A phenylalanine carried on a loop marks the binding site on this target, a GCN5 family N-acetyltransferase from Fusobacteriaceae. The site also takes in a helix rich in charged residues, several strands and a loop with two adjacent methionines. The starting design was an 87-residue minibinder with three helices and an acidic N-terminal tail. All structures and effects on binding described here came from a prediction model, not from experiments.

Target sequence: MKIRQIEAGDAEKFLRMLKKLDSETEFMMYEPGERRTTLEEQREIIERVQKNGDPVFLVENEEEIVGFLGGRRGTFNRVKHTVYIAMGIVEGYRGQGIGRKLMEQLDRWNVENDISRSELTVMCHNERAVSLYEGMGYQIEGRRKKSLLVDGRFVDEYYMGKTY

Starting binder: GDDDDDDDDPVIRELRAMLAEGELQARRIERLRRDGDASEEEIEEALDDFRQDFLVTKDFAGIFGHASPRQARRLLREYERILDRVR

Backbone model:
Amino acid sequence: MKIRQIEAGDAEKFLRMLKKLDSETEFMMYEPGERRTTLEEQREIIERVQKNGDPVFLVENEEEIVGFLGGRRGTFNRVKHTVYIAMGIVEGYRGQGIGRKLMEQLDRWNVENDISRSELTVMCHNERAVSLYEGMGYQIEGRRKKSLLVDGRFVDEYYMGKTY
Amino acid sequence: GDDDDDDDDPVIRELRAMLAEGELQARRIERLRRDGDASEEEIEEALDDFRQDFLVTKDFAGIFGHASPRQARRLLREYERILDRVR
């Protein structure tokens, strides 16, 4: 299993993985079948994201993409030291230390790119993810009540941050 | 800040910033067409840049917008309307 930065040539496999995550998890915005991005659009997105300098790390297993960590760097001078992140791992690959390895790759990237603050939100009941982030040095900085409506139920999120 | 009508979601704040930049891009394209100083190639390049920024904005919302999906969808529709104005 290999972790590497995304390239434009990954567009088809990455899009396939994103659509799979849309169907598997409540943590993606799109419902199953709602993501209509074409292959060419996905390639253009990756090229633009790379030009902007945002990090996207992939988990590759036997020529398939099975997970990712994506980040969005702050665009203004006052927040250029920050990155906001999200992570998704395909069912069947969770609980194998992959999330930790992605977070370690992000930590290296953050140091190399002068990031002083990494931040995320996570559903409070996602205890595995919360434990992972705490183990990586993230701290809960707030609880966002009823920030999501999932399957007709309101869900709280933690706002978490790590400083370097 | 404290009094804006945004919630505290950093993703929604970023989407609003991307939308505001899109409006500036649209106004730049309208000016280029109206003034006649720009070549057709310059206008087409500006349109392509704007379209690519919309694609990135849509992808950003699809990955990060889960916390406020109704607001994210509303902002994406507004962004697309701005792009359609100059497309």
């Amino acid at each position: 299993m290999k972790i590497r930065q995304i390239e434009a040539g990954d567009a088809e496999k990455f899009l396939r993985m994103l659509k799979k995550l849309d169907s598997e998890t409540e943590f993606m915005m799109y419902e199953p079948g709602e993501r209509r991005t074409t292959l060419e659009e996905q390639r253009e997105i990756i090229e633009r994201v790379q030009k902007n300098g945002d990090p996207v790390f992939l988990v590759e297993n036997e020529e398939e993409i099975v997970g990712f960590l994506g980040g969005r760097r702050g665009t203004f001078n006052r927040v250029k030291h920050t990155v906001y992140i999200a992570m998704g791992i395909v069912e069947g690959y969770r609980g194998q230390g992959i999330g930790r390895k992605l977070m370690e790759q992000l930590d290296r990237w953050n140091v190399e790119n002068d990031i002083s603050r990494s931040e995320l939100t996570v559903m409070c009941h996602n205890e595995r993810a919360v434990s992972l982030y705490e183990g990586m040095g993230y701290q809960i900085e707030g609880r966002r009540k009823k920030s999501l409506l999932v399957d007709g139920r309101f869900v709280d999120e933690y706002y978490m941050g790590k400083t370097y | 800040g404290d009094d804006d009508d945004d919630d505290d979601d950093p993703v929604i704040r970023e989407l609003r910033a991307m939308l505001a930049e899109g409006e500036l891009q649209a106004r730049r394209i309208e000016r280029l067409r109206r003034d006649g100083d720009a070549s057709e190639e310059e206008i087409e390049e500006a349109l392509d840049d704007f379209r690519q920024d919309f694609l990135v904005t849509k992808d950003f919302a699809g990955i990060f917008g889960h916390a406020s999906p109704r607001q994210a969808r509303r902002l994406l529709r507004e962004y697309e309307r701005i792009l359609d104005r100059v497309r």

Each trial altered the best design up to that point, called the parent, and every change was made in the binder.

## Trial 1: D59->Q

Binder D59, in the second helix, rested against target I45. Changing it to glutamine was predicted to improve binding, and this design became the parent. Q59 kept that contact and added a hydrogen bond to target Q42, although binder K58 lost its backbone hydrogen bond to target Y30. A longer, neutral amide probably suited the hydrophobic neighbour better than a carboxylate did.

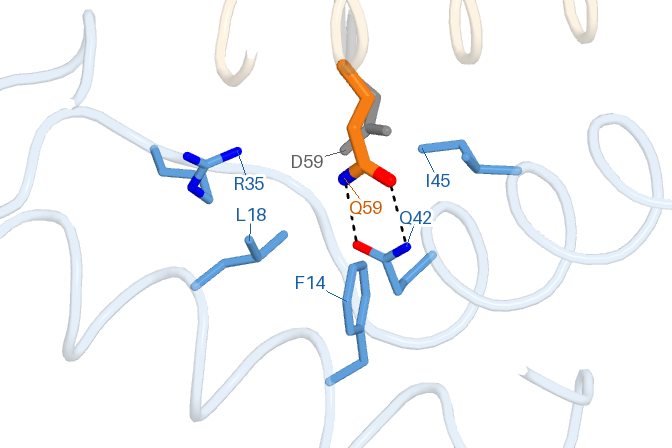
D59->Q near target Q42 and I45, with the old side chain gray, the new one orange and target residues blue. Here and below, any dashes link polar atoms that lie close in one sampled model; the description keeps to bonds found in a majority of the models.

## Trial 2: A17->F + G62->D + G65->K

Binder A17, in the first helix, lay against target F76. G62, late in the second helix, and G65, in the following loop, both grazed the target loop around M29. By the model, the triple variant was far less likely to bind. It could not be placed reliably on the target, so there were no new contacts to read. Larger side chains may have crowded the interface, but no single change could be blamed.

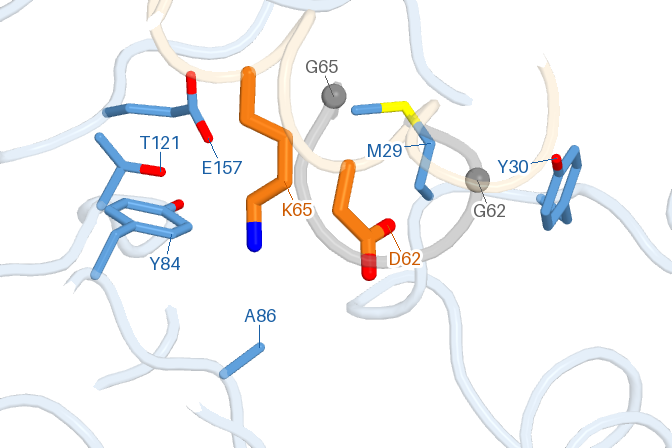
G62->D and G65->K, with target residues including M29, Y30 and Y84.

## Trial 3: P10->A

Early in the first helix, binder P10 touched target Y84, E119 and Y159. Alanine left predicted binding about the same, and proline stayed. A10 lost E119 but still met both tyrosines, suggesting that a small nonpolar side chain was enough.

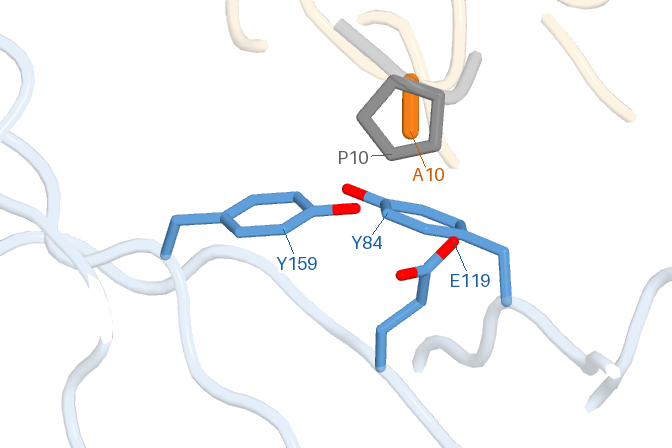
P10->A beside target Y84, E119 and Y159.

## Trial 4: F60->E

The ring of binder F60, in the second helix, leaned on target R72. With glutamate there, predicted binding was weaker, and the model found no dependable arrangement for the complex. Although an acid can pair with arginine, this position probably needed the ring's broad nonpolar surface.

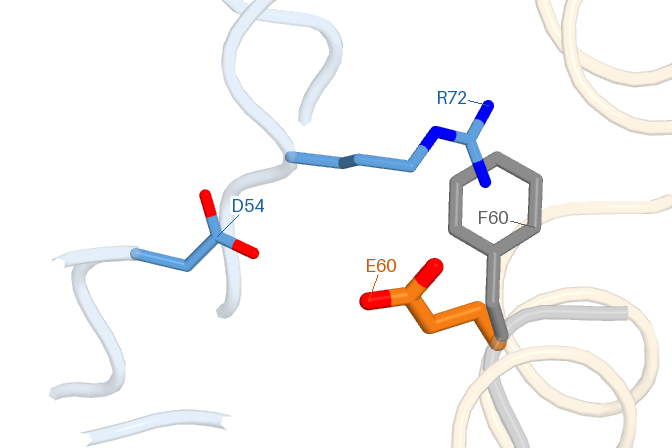
F60->E with target D54 and R72.

## Trial 5: A72->L

Binder A72, in the third helix, only brushed target M29. The change to leucine was predicted to impair binding. L72 reached target Y30, and contacts appeared elsewhere, including a salt bridge from binder D49 to target K51. These gains did not explain the result.

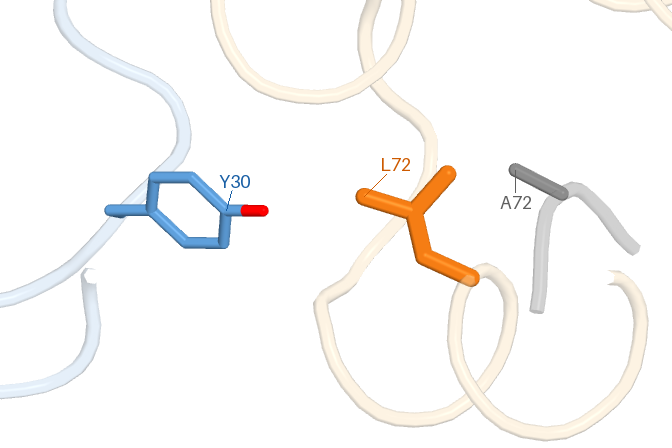
A72->L near target Y30, with the old binder superimposed on the new pose.

## Trial 6: D6->T

In the acidic tail, binder D6 made glancing contact with target R144. Threonine made no appreciable difference to predicted binding and was not kept. T6 touched the arginine just as lightly, so the charge here seemed to contribute little.

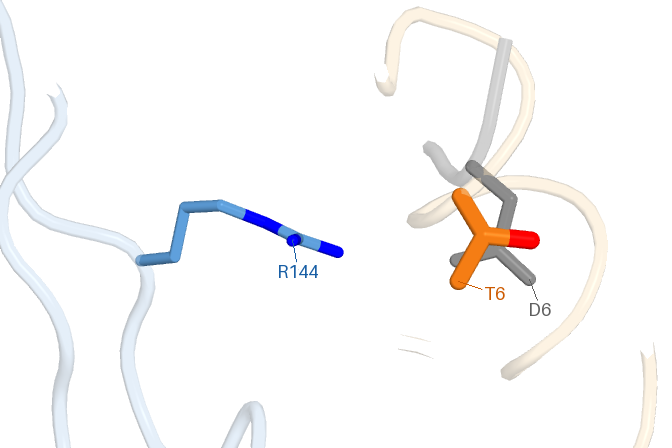
D6->T and target R144.

## Trial 7: S68->F

Binder S68, in the loop between the second and third helices, hydrogen-bonded to target R144. The phenylalanine variant was predicted to bind more tightly and became the parent. Its ring lay against R144, while binder D9 gained a hydrogen bond to target Y159 and binder K58 recovered its backbone bond to target Y30. Aromatic rings pair well with arginine's flat, charged end, which may have outweighed the lost serine bond.

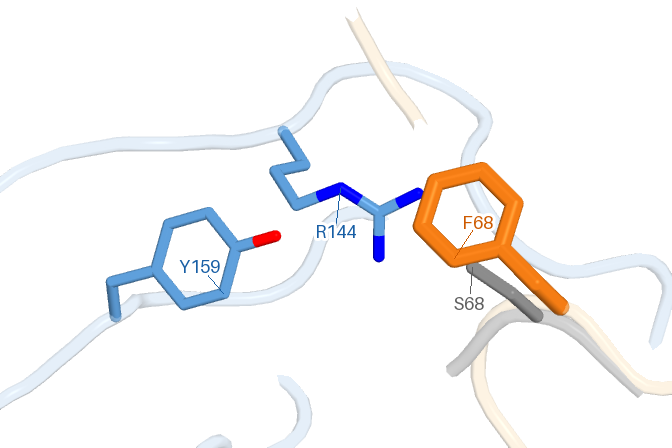
S68->F with target R144 and Y159.

## Trial 8: D5->E + E21->Y

Neither binder D5, in the tail, nor E21, in the first helix, had a consistent partner on the target. Predicted binding was stronger with the pair of changes, and both were carried forward. Y21 settled against target T75 and F76, whereas E5 remained unengaged. The new aromatic packing was the likelier cause, though it was never tested alone.

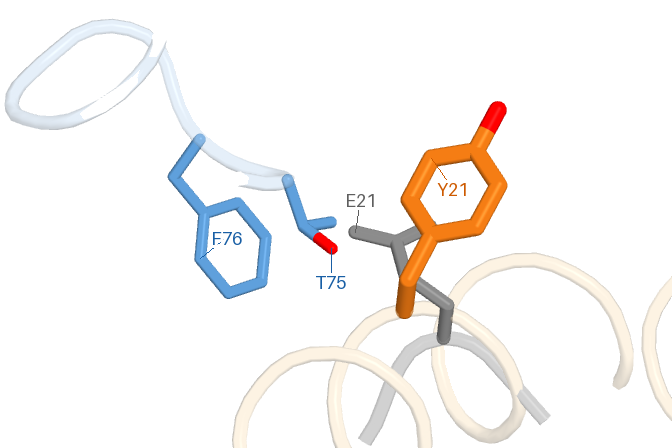
E21->Y beside target T75 and F76.

## Trial 9: A20->E + Q52->G

Binder A20, in the first helix, touched target F76, and binder Q52, in the second, lay along target R48. This variant was predicted to bind much more weakly. E20 held no lasting contact, and G52 scarcely reached R48. Binder E14 also lost its hydrogen bond to the backbone of target T75, and binder M18 came off target R72. Both helices seemed to loosen, but this trial could not divide the blame between the changes.

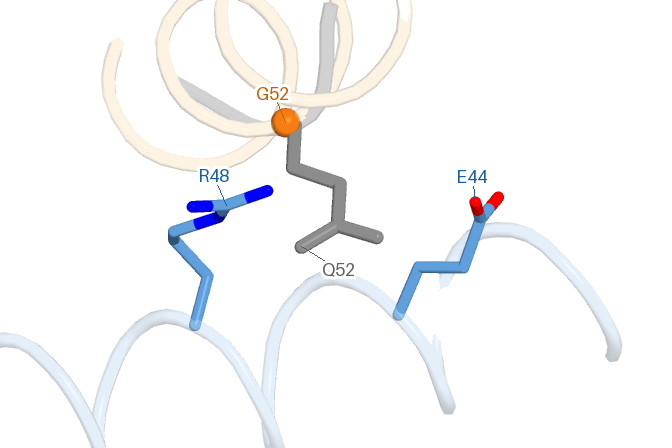
Q52->G with target E44 and R48.

## Trial 10: T57->A + H66->Y + A67->R

Binder T57, in the second helix, had no regular target contact. In the loop beyond it, H66 sat against target F27 and L148 and hydrogen-bonded to target E157 and the F27 backbone, while binder A67 skimmed target R144, S147, L148 and E157. Together the changes were predicted to improve binding, and all three entered the parent.

Y66 gave up the backbone bond but kept the other contacts and added target M28. R67 hydrogen-bonded to target Y84 and T121 and lay against T121, L148 and E157, while binder A57 stayed clear of the target. The larger loop residues probably filled this region better, with E157 perhaps offsetting the repulsion between binder R67 and nearby target R144. No change was isolated, so the credit belonged to the set.

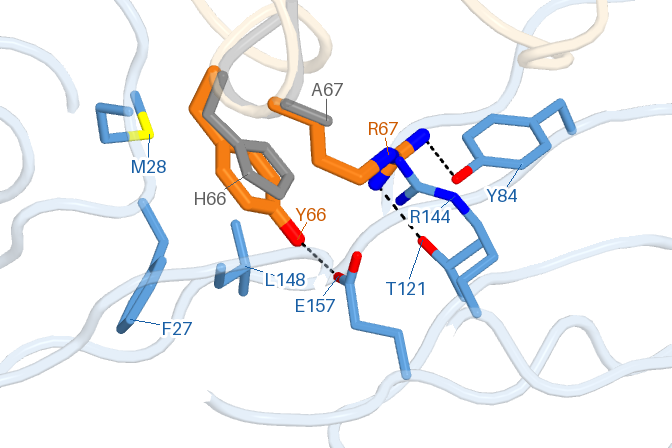
H66->Y and A67->R among target F27, M28, Y84, T121, R144, L148 and E157.

## Trial 11: L24->M

Binder L24, in the first helix, sat at the fringe of target F76. With methionine the design was about as likely to bind, by the model, so the parent stood. M24 made the same marginal contact, apparently too peripheral to matter.

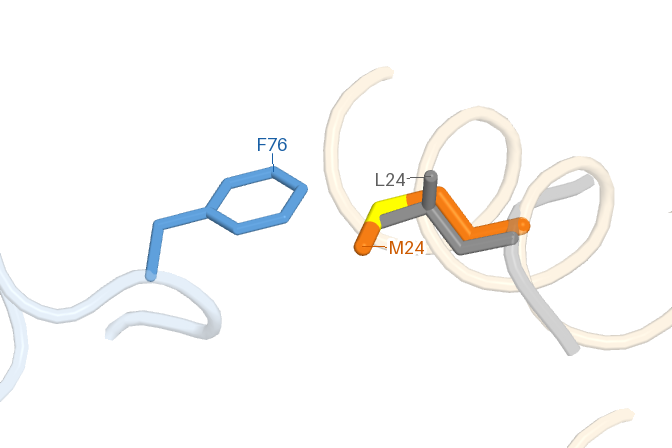
L24->M near target F76.

## Trial 12: D2->N + A20->E + R70->G

Binder A20 contacted target F76, whereas binder D2, in the tail, and R70, in the third helix, had no stable target partners. Predicted binding was essentially unchanged, and the changes were dropped. N2 and G70 remained outside the interface. This time E20 stayed against F76, suggesting that glutamate alone had not caused the loss in trial 9, although the parent now differed.

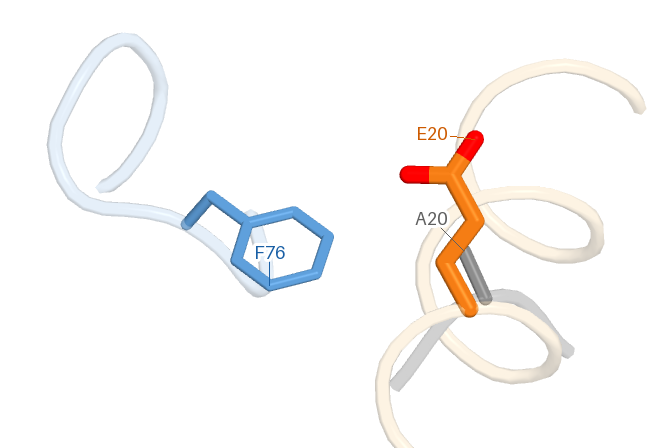
A20->E beside target F76.

## Trial 13: A20->E + L24->M + L32->M

Along the binder's first helix, A20 met target F76, L24 just reached it, and L32 had no persistent contact. The variant was predicted to bind about as tightly as the parent, which was retained. Each new residue repeated its predecessor's contact pattern, probably leaving the interface much as it was.

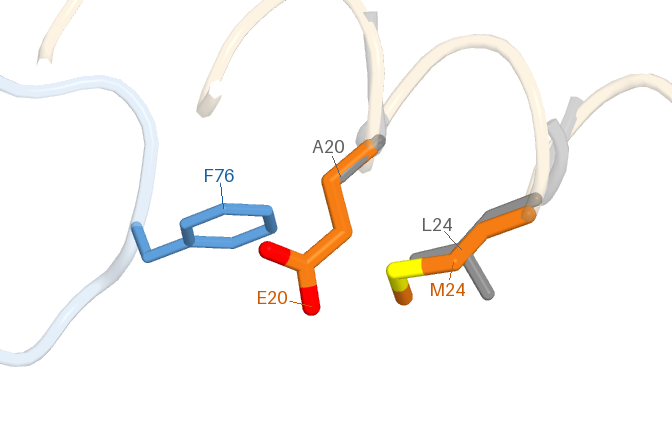
A20->E and L24->M with target F76.

## Trial 14: Q52->G

Binder Q52, which rested on target R48, was now changed alone. Glycine made the design less likely to bind, by the model. G52 only grazed target E44 and R48, and a new contact between binder L55 and E44 evidently did not compensate. Lost packing and glycine's poor fit in a helix were both plausible causes, and could account for at least part of the larger drop in trial 9.

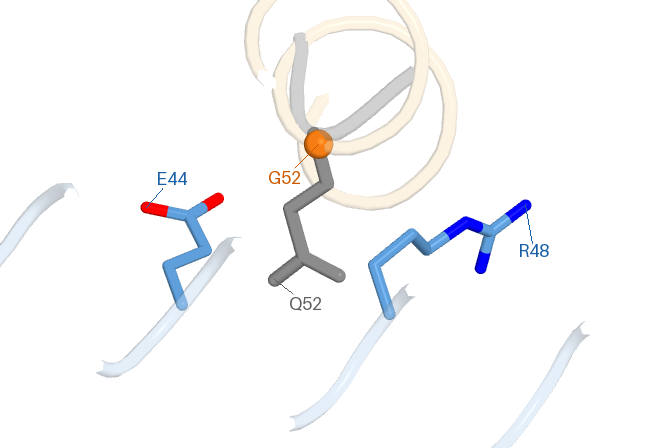
Q52->G opposite target E44 and R48.

## Trial 15: A20->E

Binder A20, next to target F76, was also changed by itself. Predicted binding held level, and alanine remained in the parent. E20 preserved the contact, probably through the nonpolar stem of its side chain, in agreement with trials 12 and 13.

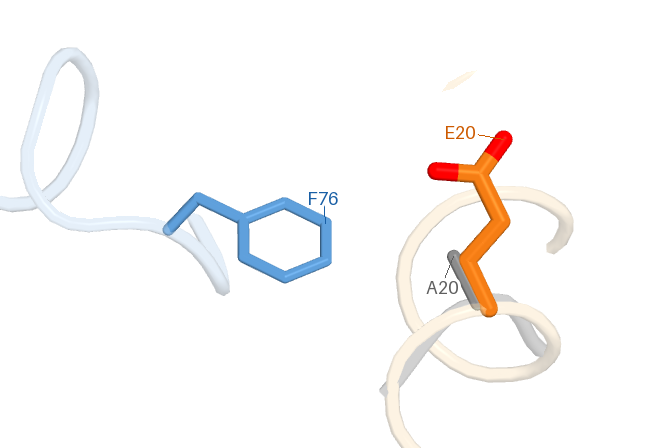
A20->E and target F76.

## Trial 16: D49->L + D53->Y

Binder D49 and D53, a turn apart on the second helix, both formed salt bridges with target R48, and D49 also pressed against it. Replacing them was predicted to impair binding. L49 hardly met the arginine, Y53 lay against it, and binder Q52 switched from packing to hydrogen bonding with it. These contacts probably could not make up for the lost charge pairing, though neither acid was tested separately.

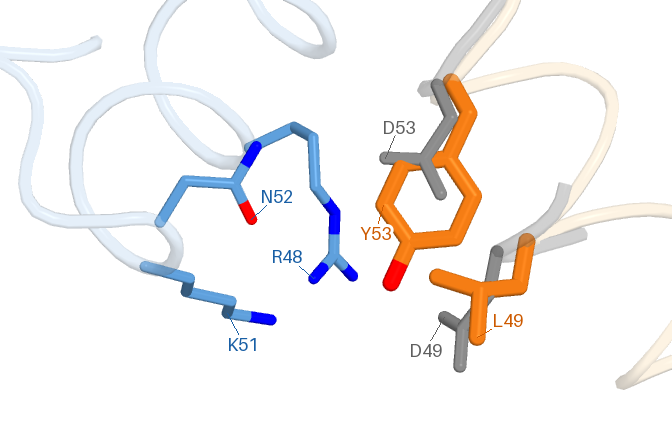
D49->L and D53->Y with target R48, K51 and N52.

## The final design

The best design came from trial 10 and carried D5->E + E21->Y + T57->A + D59->Q + H66->Y + A67->R + S68->F. It was predicted to bind far more tightly than the starting design, with a confidently modelled interface.

Final binder: GDDDEDDDDPVIRELRAMLAYGELQARRIERLRRDGDASEEEIEEALDDFRQDFLVAKQFAGIFGYRFPRQARRLLREYERILDRVR

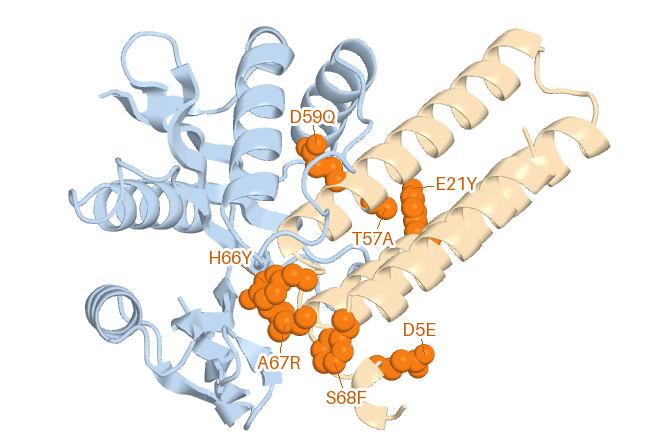
The whole final complex, with the target pale blue, the binder pale orange and side chains that differ from the start as orange spheres.

## What this target wants

Along the binder's second helix, the predictions favored a neutral amide at 59 for target Q42 and I45, and phenylalanine at 60 for target R72. Target R48 was best served by acids at binder 49 and 53, with a side chain at 52 to pack against it. Binder L55, V56, I63 and F64 supplied hydrophobic contacts but were never varied.

In the following loop, the model favored large side chains: tyrosine at 66 together with arginine at 67, spanning target F27, T121, L148 and E157, and an aromatic ring at 68 against target R144. On the first helix, tyrosine at 21 appeared to suit target T75 and F76, while binder positions 6, 10, 20 and 24 tolerated the single changes tried.

The predictions argued against glycine at binder 52, glutamate at 60, leucine at 72, replacing both acids facing target R48, and combining bulk at 17 with charges at 62 and 65.